The target is the Rho termination factor N-terminal domain-containing protein: MKVKNITNGPKGVNSVDGPVEIGPGETVDVEMSEAEVASSKRMKWFEFSGSAASASDDDQPKTAAEVLEIAKDQNVQFMTFKAAASKLLGDKTPSKKDEIIAALEDLATKP

The starting antibody Fv, with heavy and light chains each numbered sequentially: VH: QVQLQQPGAELVKPGTSMKLSCKASGYTFDDYYIHWVKQRPGQGLEWIGMINAKNGDTKYNENFKSKATLTVDKSSSTAYMQFSSLTSEDSAVYYCVRRRIYITYREPYVDYWGQGTTLTVSS VL: DIVLTQSPASLAVSLGQRATISCRASESLAGTGFIALHWYQQKPGQPPKLLIFRASNLASGIPVRFSGSGSRTDFTLTINPVEADDVATYYCHQYAEVPYTFGSGTKLEIK

Predicted complex (target, then binder):
Amino acid sequence: MKVKNITNGPKGVNSVDGPVEIGPGETVDVEMSEAEVASSKRMKWFEFSGSAASASDDDQPKTAAEVLEIAKDQNVQFMTFKAAASKLLGDKTPSKKDEIIAALEDLATKP
Amino acid sequence: QVQLQQPGAELVKPGTSMKLSCKASGYTFDDYYIHWVKQRPGQGLEWIGMINAKNGDTKYNENFKSKATLTVDKSSSTAYMQFSSLTSEDSAVYYCVRRRIYITYREPYVDYWGQGTTLTVSS
Amino acid sequence: DIVLTQSPASLAVSLGQRATISCRASESLAGTGFIALHWYQQKPGQPPKLLIFRASNLASGIPVRFSGSGSRTDFTLTINPVEADDVATYYCHQYAEVPYTFGSGTKLEIK
Repeated sequence: MKVKNITNGPKGVNSVDGPVEIGPGETVDVEMSEAEVASSKRMKWFEFSGSAASASDDDQPKTAAEVLEIAKDQNVQFMTFKAAASKLLGDKTPSKKDEIIAALEDLATKP
Repeated sequence: QVQLQQPGAELVKPGTSMKLSCKASGYTFDDYYIHWVKQRPGQGLEWIGMINAKNGDTKYNENFKSKATLTVDKSSSTAYMQFSSLTSEDSAVYYCVRRRIYITYREPYVDYWGQGTTLTVSS
Repeated sequence: DIVLTQSPASLAVSLGQRATISCRASESLAGTGFIALHWYQQKPGQPPKLLIFRASNLASGIPVRFSGSGSRTDFTLTINPVEADDVATYYCHQYAEVPYTFGSGTKLEIK
């Protein structure tokens, strides 16, 4: 998610990795949940572009093998991949793509 | 090891243009703003403006917009403030100051000040 | 522009006593998601030194006898107890809105 501070002074947003202070007029890539995006929009300090962290399919959980296939698709955003992986890995989901892939590979090899 | 190196003193004649330098070391230059601050002898502090070292974007105090131009040279990690047509009113100490462009919650708030350049504009 | 009004302009305090320096902002500094006010100490021939950041947070290496408080428009720097090394000029500084501004300063002397 790209977040632009459109005000004349620093403003704060809540990212998935904690609070971030953004300088005036600056655009920063920030991972934010849909709830945090909605909350920050009420302040009217920011312009948002790109996708919030969200699940695109809530009807059926994906297997580790299916999530690993998402990682091979160059058109899938990291936030979409991480969200799918976190449904399988839970609160231990790593923040780096390579570490997430390794954790999913370990999970996929268990009977 | 963060350092902002400024020349100690500059003596120039009225009507000239000149460029003050602020050479940064010990950190990743393009993660930060460089701010410039003026202090006349025995006087308070005035904020001149700031420059984003990554992309060169600037914000100015309107009172200084016609007097000063801020630039960076990323290859030498140096920020510059160029004066147009100096007068005696420009005689002051000029500080460069490093501040972060964005701050995560785990980082302590720290700024670093150069030692300042004493500019004397005299005929 | 946000004007910072400091009082007093000068202050004489006995060693071991409390010094209190006031800074009043012409607009609220609370509208940033944090309080965008710093306190600086400056001795002759030196650049300003950060004492207190975001109104109340002690900067690294600063003695605990320095403290800051306040909210929105009214801020206070307290030095308790005052020591001889505290002879300096003190500035409040706002970075809530461009142009950033400083208070006019308060000279602290030992009487």

All structures and binding outcomes here come from computational prediction, not from measurement.

The first design is heavy I103Y with light G31F+T32S+F34I. Heavy I103 packs against target E21 and pairs with its backbone. Light G31 grazes target K11 and W45, T32 makes a backbone hydrogen bond with G12, and F34 covers P10, K11 and E21. Predicted affinity decreases. Light F31 reaches K11, but S32 loses the backbone bond and I34 keeps only E21, while heavy Y103 retains just the backbone pairing. The thinner light-chain contact may be responsible.

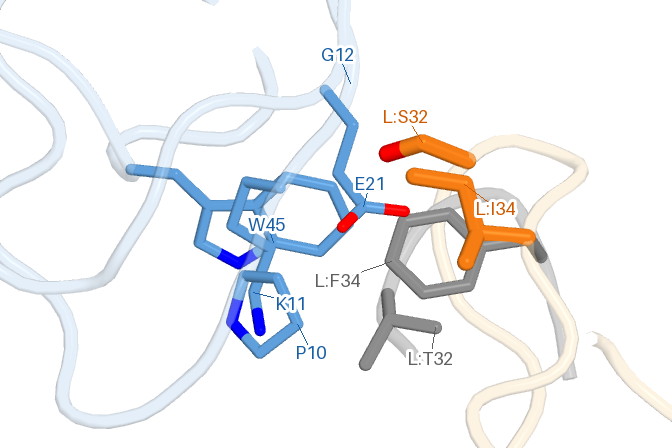
Light F34I+T32S near target P10, K11, G12, E21 and W45, with old side chains gray, new ones orange and target residues blue. The close-ups each come from a single predicted structure, whose polar contacts are dashed; only those that persist from model to model count as bonds in the text.

Heavy Y105E comes with light G31Y+A96H+V98L. Heavy Y105 lies on target G18 and P19, bonding to the P19 backbone. Light V98 packs and hydrogen-bonds at target N8, while G31 and A96 are peripheral. The modelled interaction gets much weaker, and no reliable pose emerges. A charge on the nonpolar P19 patch is one plausible cost.

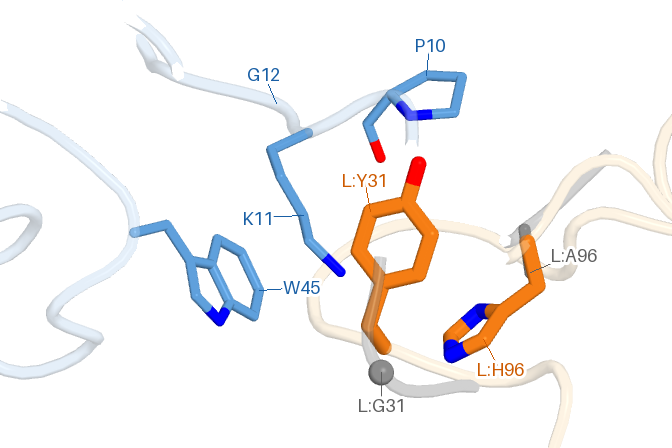
Light G31Y+A96H, overlaid on the parent's pose, near target P10, K11, G12 and W45.

Light G31L+Y100Q changes two marginal residues, G31 beside target K11 and W45, and Y100 beside P10 and P24. This is predicted to impair binding. The placement is uncertain, and such faint original contacts do not explain the result.

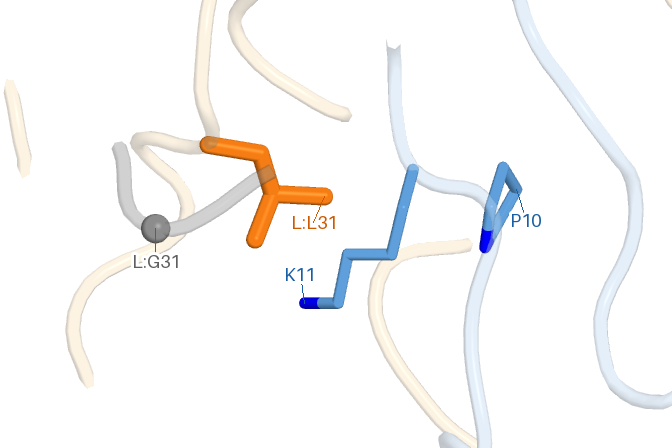
Light G31L on the parent's pose, beside target P10 and K11.

Heavy Y33L+I103V is paired with light T32N+F34W. Heavy Y33 packs on target G23 and E26 and hydrogen-bonds to E26; the other three meet the target strands around G12 and E21. Predicted affinity decreases sharply, leaving no trustworthy pose. Disturbing both chains' contacts together may be too much.

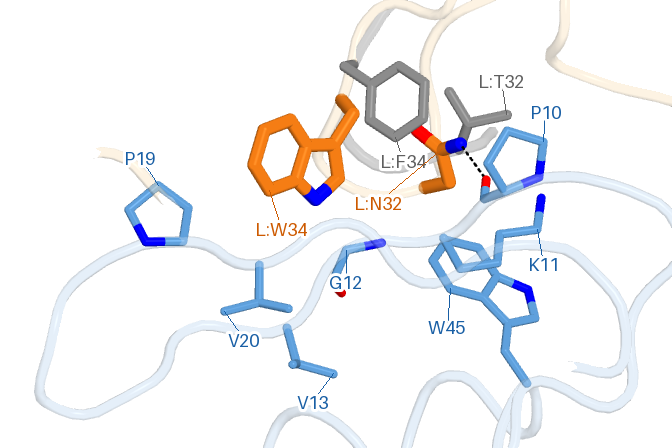
Light F34W+T32N with target P10, K11, G12, V13, P19, V20 and W45.

In light F34N+E97Q, the ring spanning target P10, K11 and E21 is replaced, along with a glutamate that brushes N8 and G9. The modelled interaction gets weaker and its geometry is unresolved. A small polar amide probably cannot cover the surface the ring does.

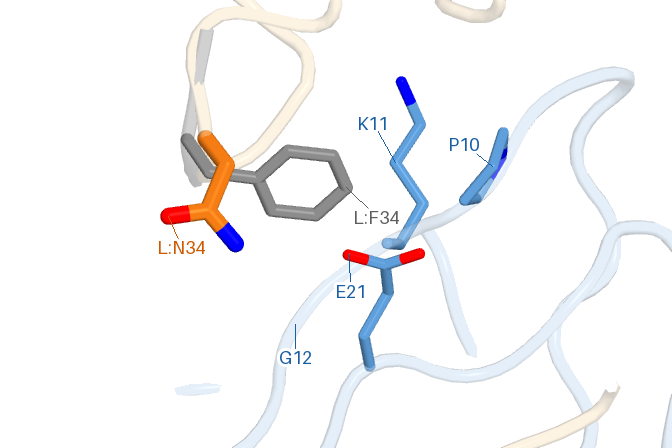
Light F34N, superimposed on the parent's pose, with target P10, K11, G12 and E21.

Light F34N returns with heavy I101Q, at a residue that bonds to the backbone of target G23 and packs on E26. A large decrease in predicted affinity follows, again without a dependable pose. The steeper fall suggests that glutamine suits heavy 101 poorly, though the previous design also carries light E97Q.

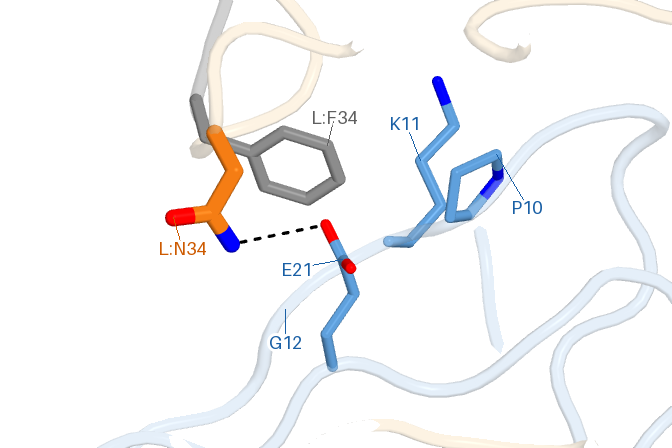
Light F34N facing target P10, K11, G12 and E21.

Heavy Y33F+I101A+Y102K+Y105F alters both residues packed around target G23 and E26, a tyrosine skimming V20 to I22, and the tyrosine on G18 and P19. The combination is predicted to impair binding. With the pose undetermined, no single replacement can be blamed.

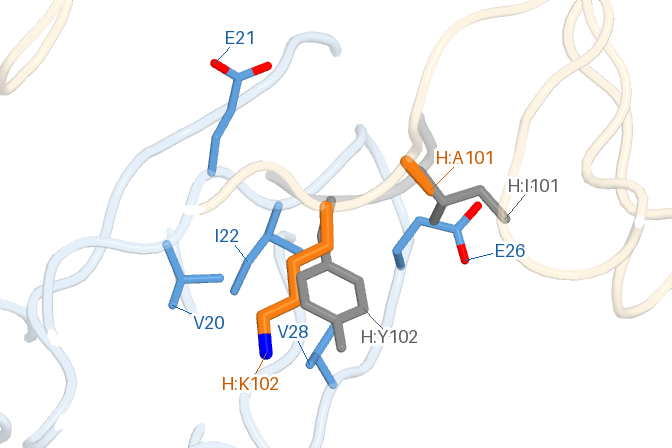
Heavy I101A+Y102K on the parent's pose, near target V20, E21, I22, E26 and V28.

Heavy N55L accompanies light F34H+R54W+V98I. Heavy N55 has no lasting contact, whereas light F34 covers target P10, K11 and E21, R54 forms a salt bridge with E21, and V98 holds N8. The modelled interaction gets far weaker, with no settled pose. Tryptophan cannot replace the charge pairing, a likely part of the loss.

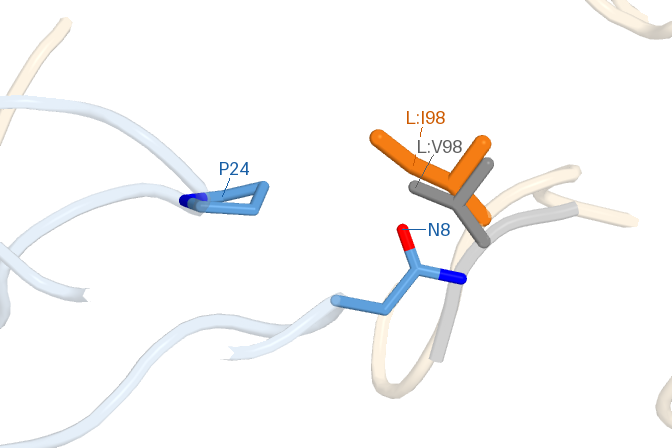
Light V98I with target N8 and P24.

Heavy Y33F with light R54G removes the hydroxyl that bonds to target E26 and the arginine paired with E21. Predicted affinity decreases steeply, and the binder cannot be placed reliably. Leaving E21 without its positive partner is a probable cause.

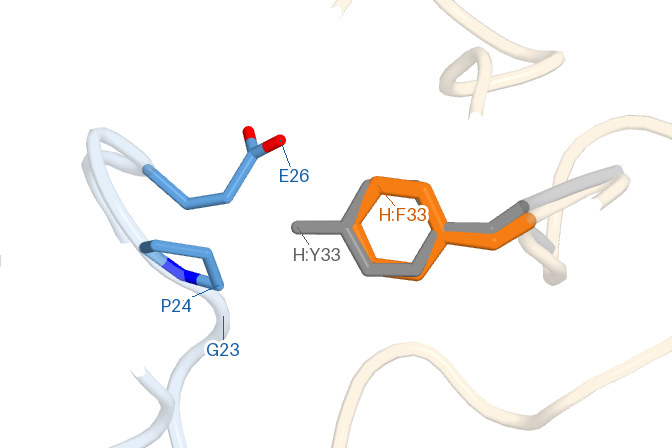
Heavy Y33F, laid over the parent's pose, with target G23, P24 and E26.

Heavy Y33F next joins light A96G, whose alanine only grazes target N8 to P10. This is predicted to impair binding, and the pose stays uncertain. The decline is milder than with light R54G, which supports a role for the salt bridge.

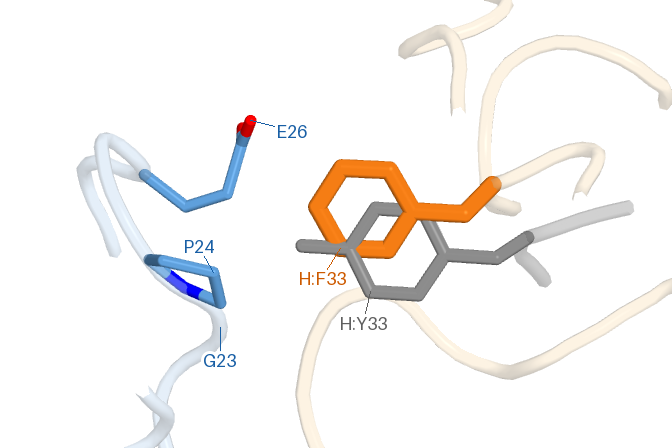
Heavy Y33F beside target G23, P24 and E26.

Heavy Y102Q with light Y95L replaces a ring skimming target V20 to I22 and another packed on P10. The modelled interaction gets weaker. Light L95 hardly reaches P10, and heavy Q102 remains marginal. Light T32 gains target W45, but heavy I101 loses G23 and E26, and heavy Y33 loses G23. These rings may help seat the neighbouring loops.

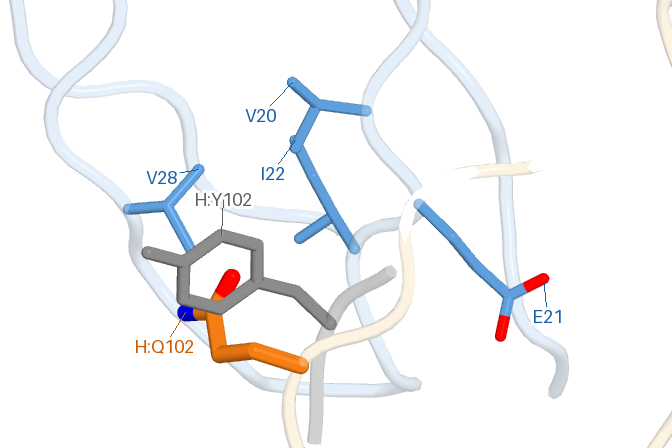
Heavy Y102Q with target V20, E21, I22 and V28.

Heavy Y33R+Y102F and light F34L+V98W change residues facing target E26, V20 to I22, P10 and N8, respectively. Predicted affinity decreases greatly. No credible pose shows why, although tryptophan could crowd the close backbone pairing at N8.

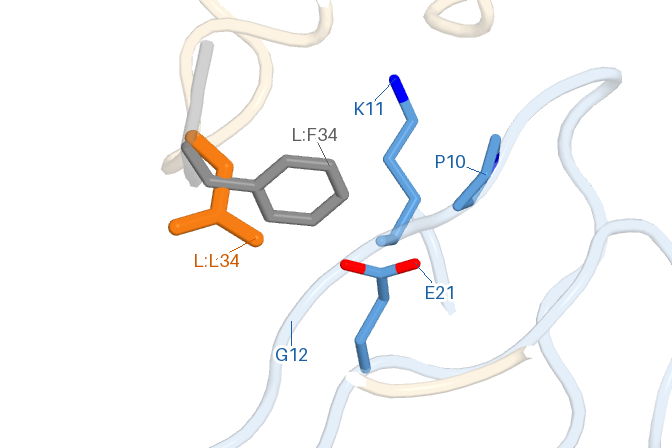
Light F34L in the parent's pose, near target P10, K11, G12 and E21.

Heavy I103Y, at the residue paired with target E21, is now combined with light G33F, where glycine makes no stable contact. Predicted affinity increases, and this design becomes the parent. The pose shifts, and light F33 lies across target G12, V13, N14 and P19. Heavy Y103 keeps the backbone bond but not the packing, and heavy Y105 leaves G18. The phenylalanine's coverage of the strand surface is the likelier benefit, though it is not tested alone.

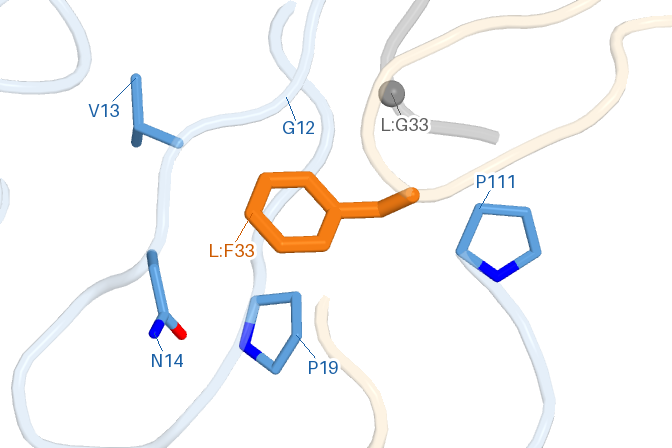
Light G33F, with the old binder laid onto the new pose, near target G12, V13, N14, P19 and P111.

Heavy I101R+T104P+Y105R comes with light F33Y. Heavy I101 meets target G23 and E26, T104 brushes P19 and V20, Y105 rests on P19, and light F33 covers G12 to N14 and P19. The modelled interaction gets weaker, so the parent stays. In a shifted pose, heavy R101 adds a salt bridge to E26 and light Y33 keeps the same partners. Heavy R105 bonds to the P19 backbone but no longer packs there, a loss that may outweigh the new polar contacts.

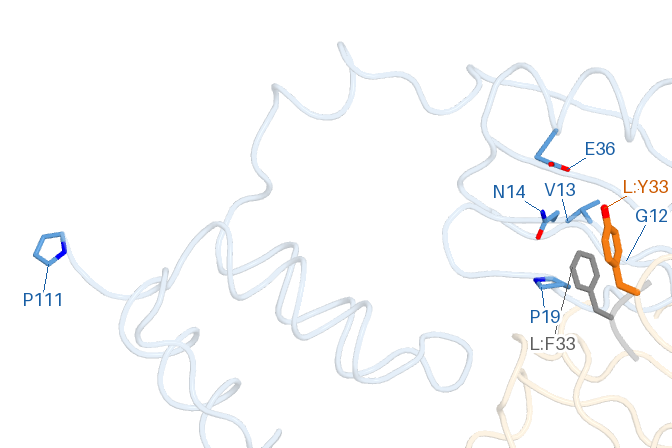
Light F33Y with target G12, V13, N14, P19, E36 and P111.

Heavy Y105P with light T32A replaces the tyrosine on target P19 and a threonine now just grazing M43 and W45. The pair is predicted to improve binding and is carried forward. The pose moves again: heavy P105 packs on G18 and P19, and light A32 on G12 and W45. Heavy Y109 gains a hydrogen bond to E21, and light G31 a backbone bond to G12. Compact nonpolar side chains seem to let both loops sit closer.

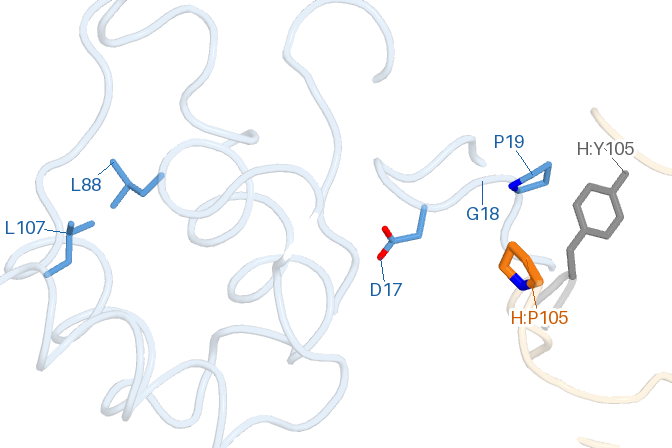
Heavy Y105P with target D17, G18, P19, L88 and L107.

Heavy F29L+Y33F+I101A is combined with light G31I. Heavy F29 makes no steady contact, Y33 and I101 meet target G23 and E26, and light G31 bonds to the G12 backbone. Predicted affinity increases, and all four replacements are kept. Light I31 retains that bond and packs on P10, K11 and E21, while light F34 trades P10 and K11 for P19. Heavy F33 moves onto P24, A101 preserves its contacts, L29 stays clear, and heavy K54 and K59 engage E26 and N8. The added packing probably helps. Heavy Y33F and I101A also appear in designs with lower predicted affinity, so context seems to matter.

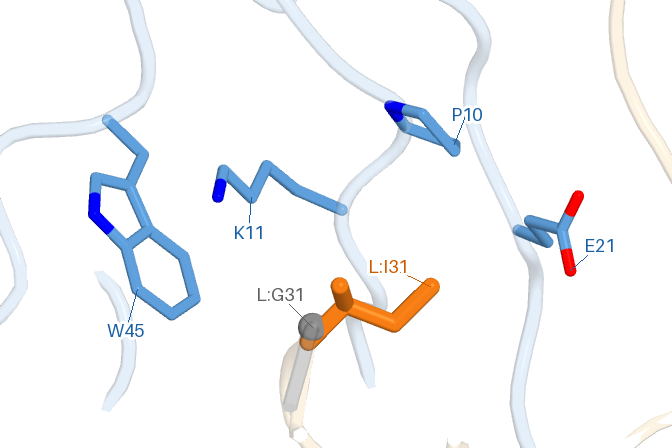
Light G31I with target P10, K11, E21 and W45.

This is the best design overall, carrying heavy F29L+Y33F+I101A+I103Y+Y105P and light G31I+T32A+G33F. Its interface is confidently modelled, and its predicted affinity is far above that of the starting antibody: VH: QVQLQQPGAELVKPGTSMKLSCKASGYTLDDYFIHWVKQRPGQGLEWIGMINAKNGDTKYNENFKSKATLTVDKSSSTAYMQFSSLTSEDSAVYYCVRRRAYYTPREPYVDYWGQGTTLTVSS VL: DIVLTQSPASLAVSLGQRATISCRASESLAIAFFIALHWYQQKPGQPPKLLIFRASNLASGIPVRFSGSGSRTDFTLTINPVEADDVATYYCHQYAEVPYTFGSGTKLEIK

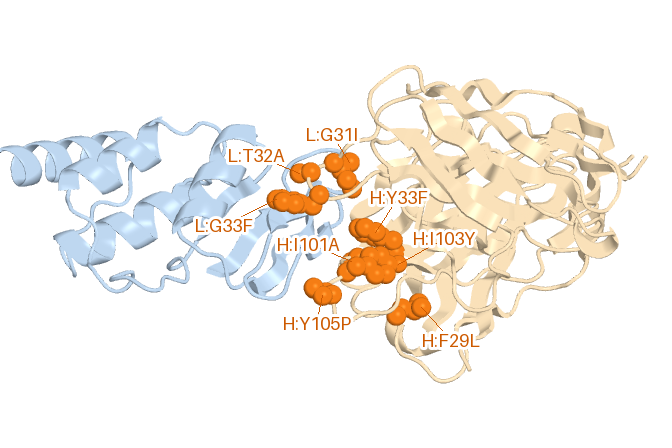
The final complex, with the target pale blue, the binder pale orange and side chains that differ from the start as orange spheres.

The predictions favor nonpolar coverage of the target's P10 to N14 stretch and neighbouring P19: isoleucine at light 31, alanine at 32, and phenylalanines at 33 and 34. They also favor a compact proline at heavy 105 against G18 and P19, and aromatic rings at light 95 on P10 and heavy 102 near V28. Backbone bonds from heavy 101 and 103 and light 31 and 98 hold target G23, E21, G12 and N8. The target's glutamates take charged and polar partners, light R54 and heavy Y109 for E21, and heavy K54 and N52 for E26.

Replacing light F34 or R54, enlarging light V98, and placing a charge at heavy 105 all accompany weaker predicted binding and are best avoided. Every design changes several residues, so these preferences are inferences from combinations.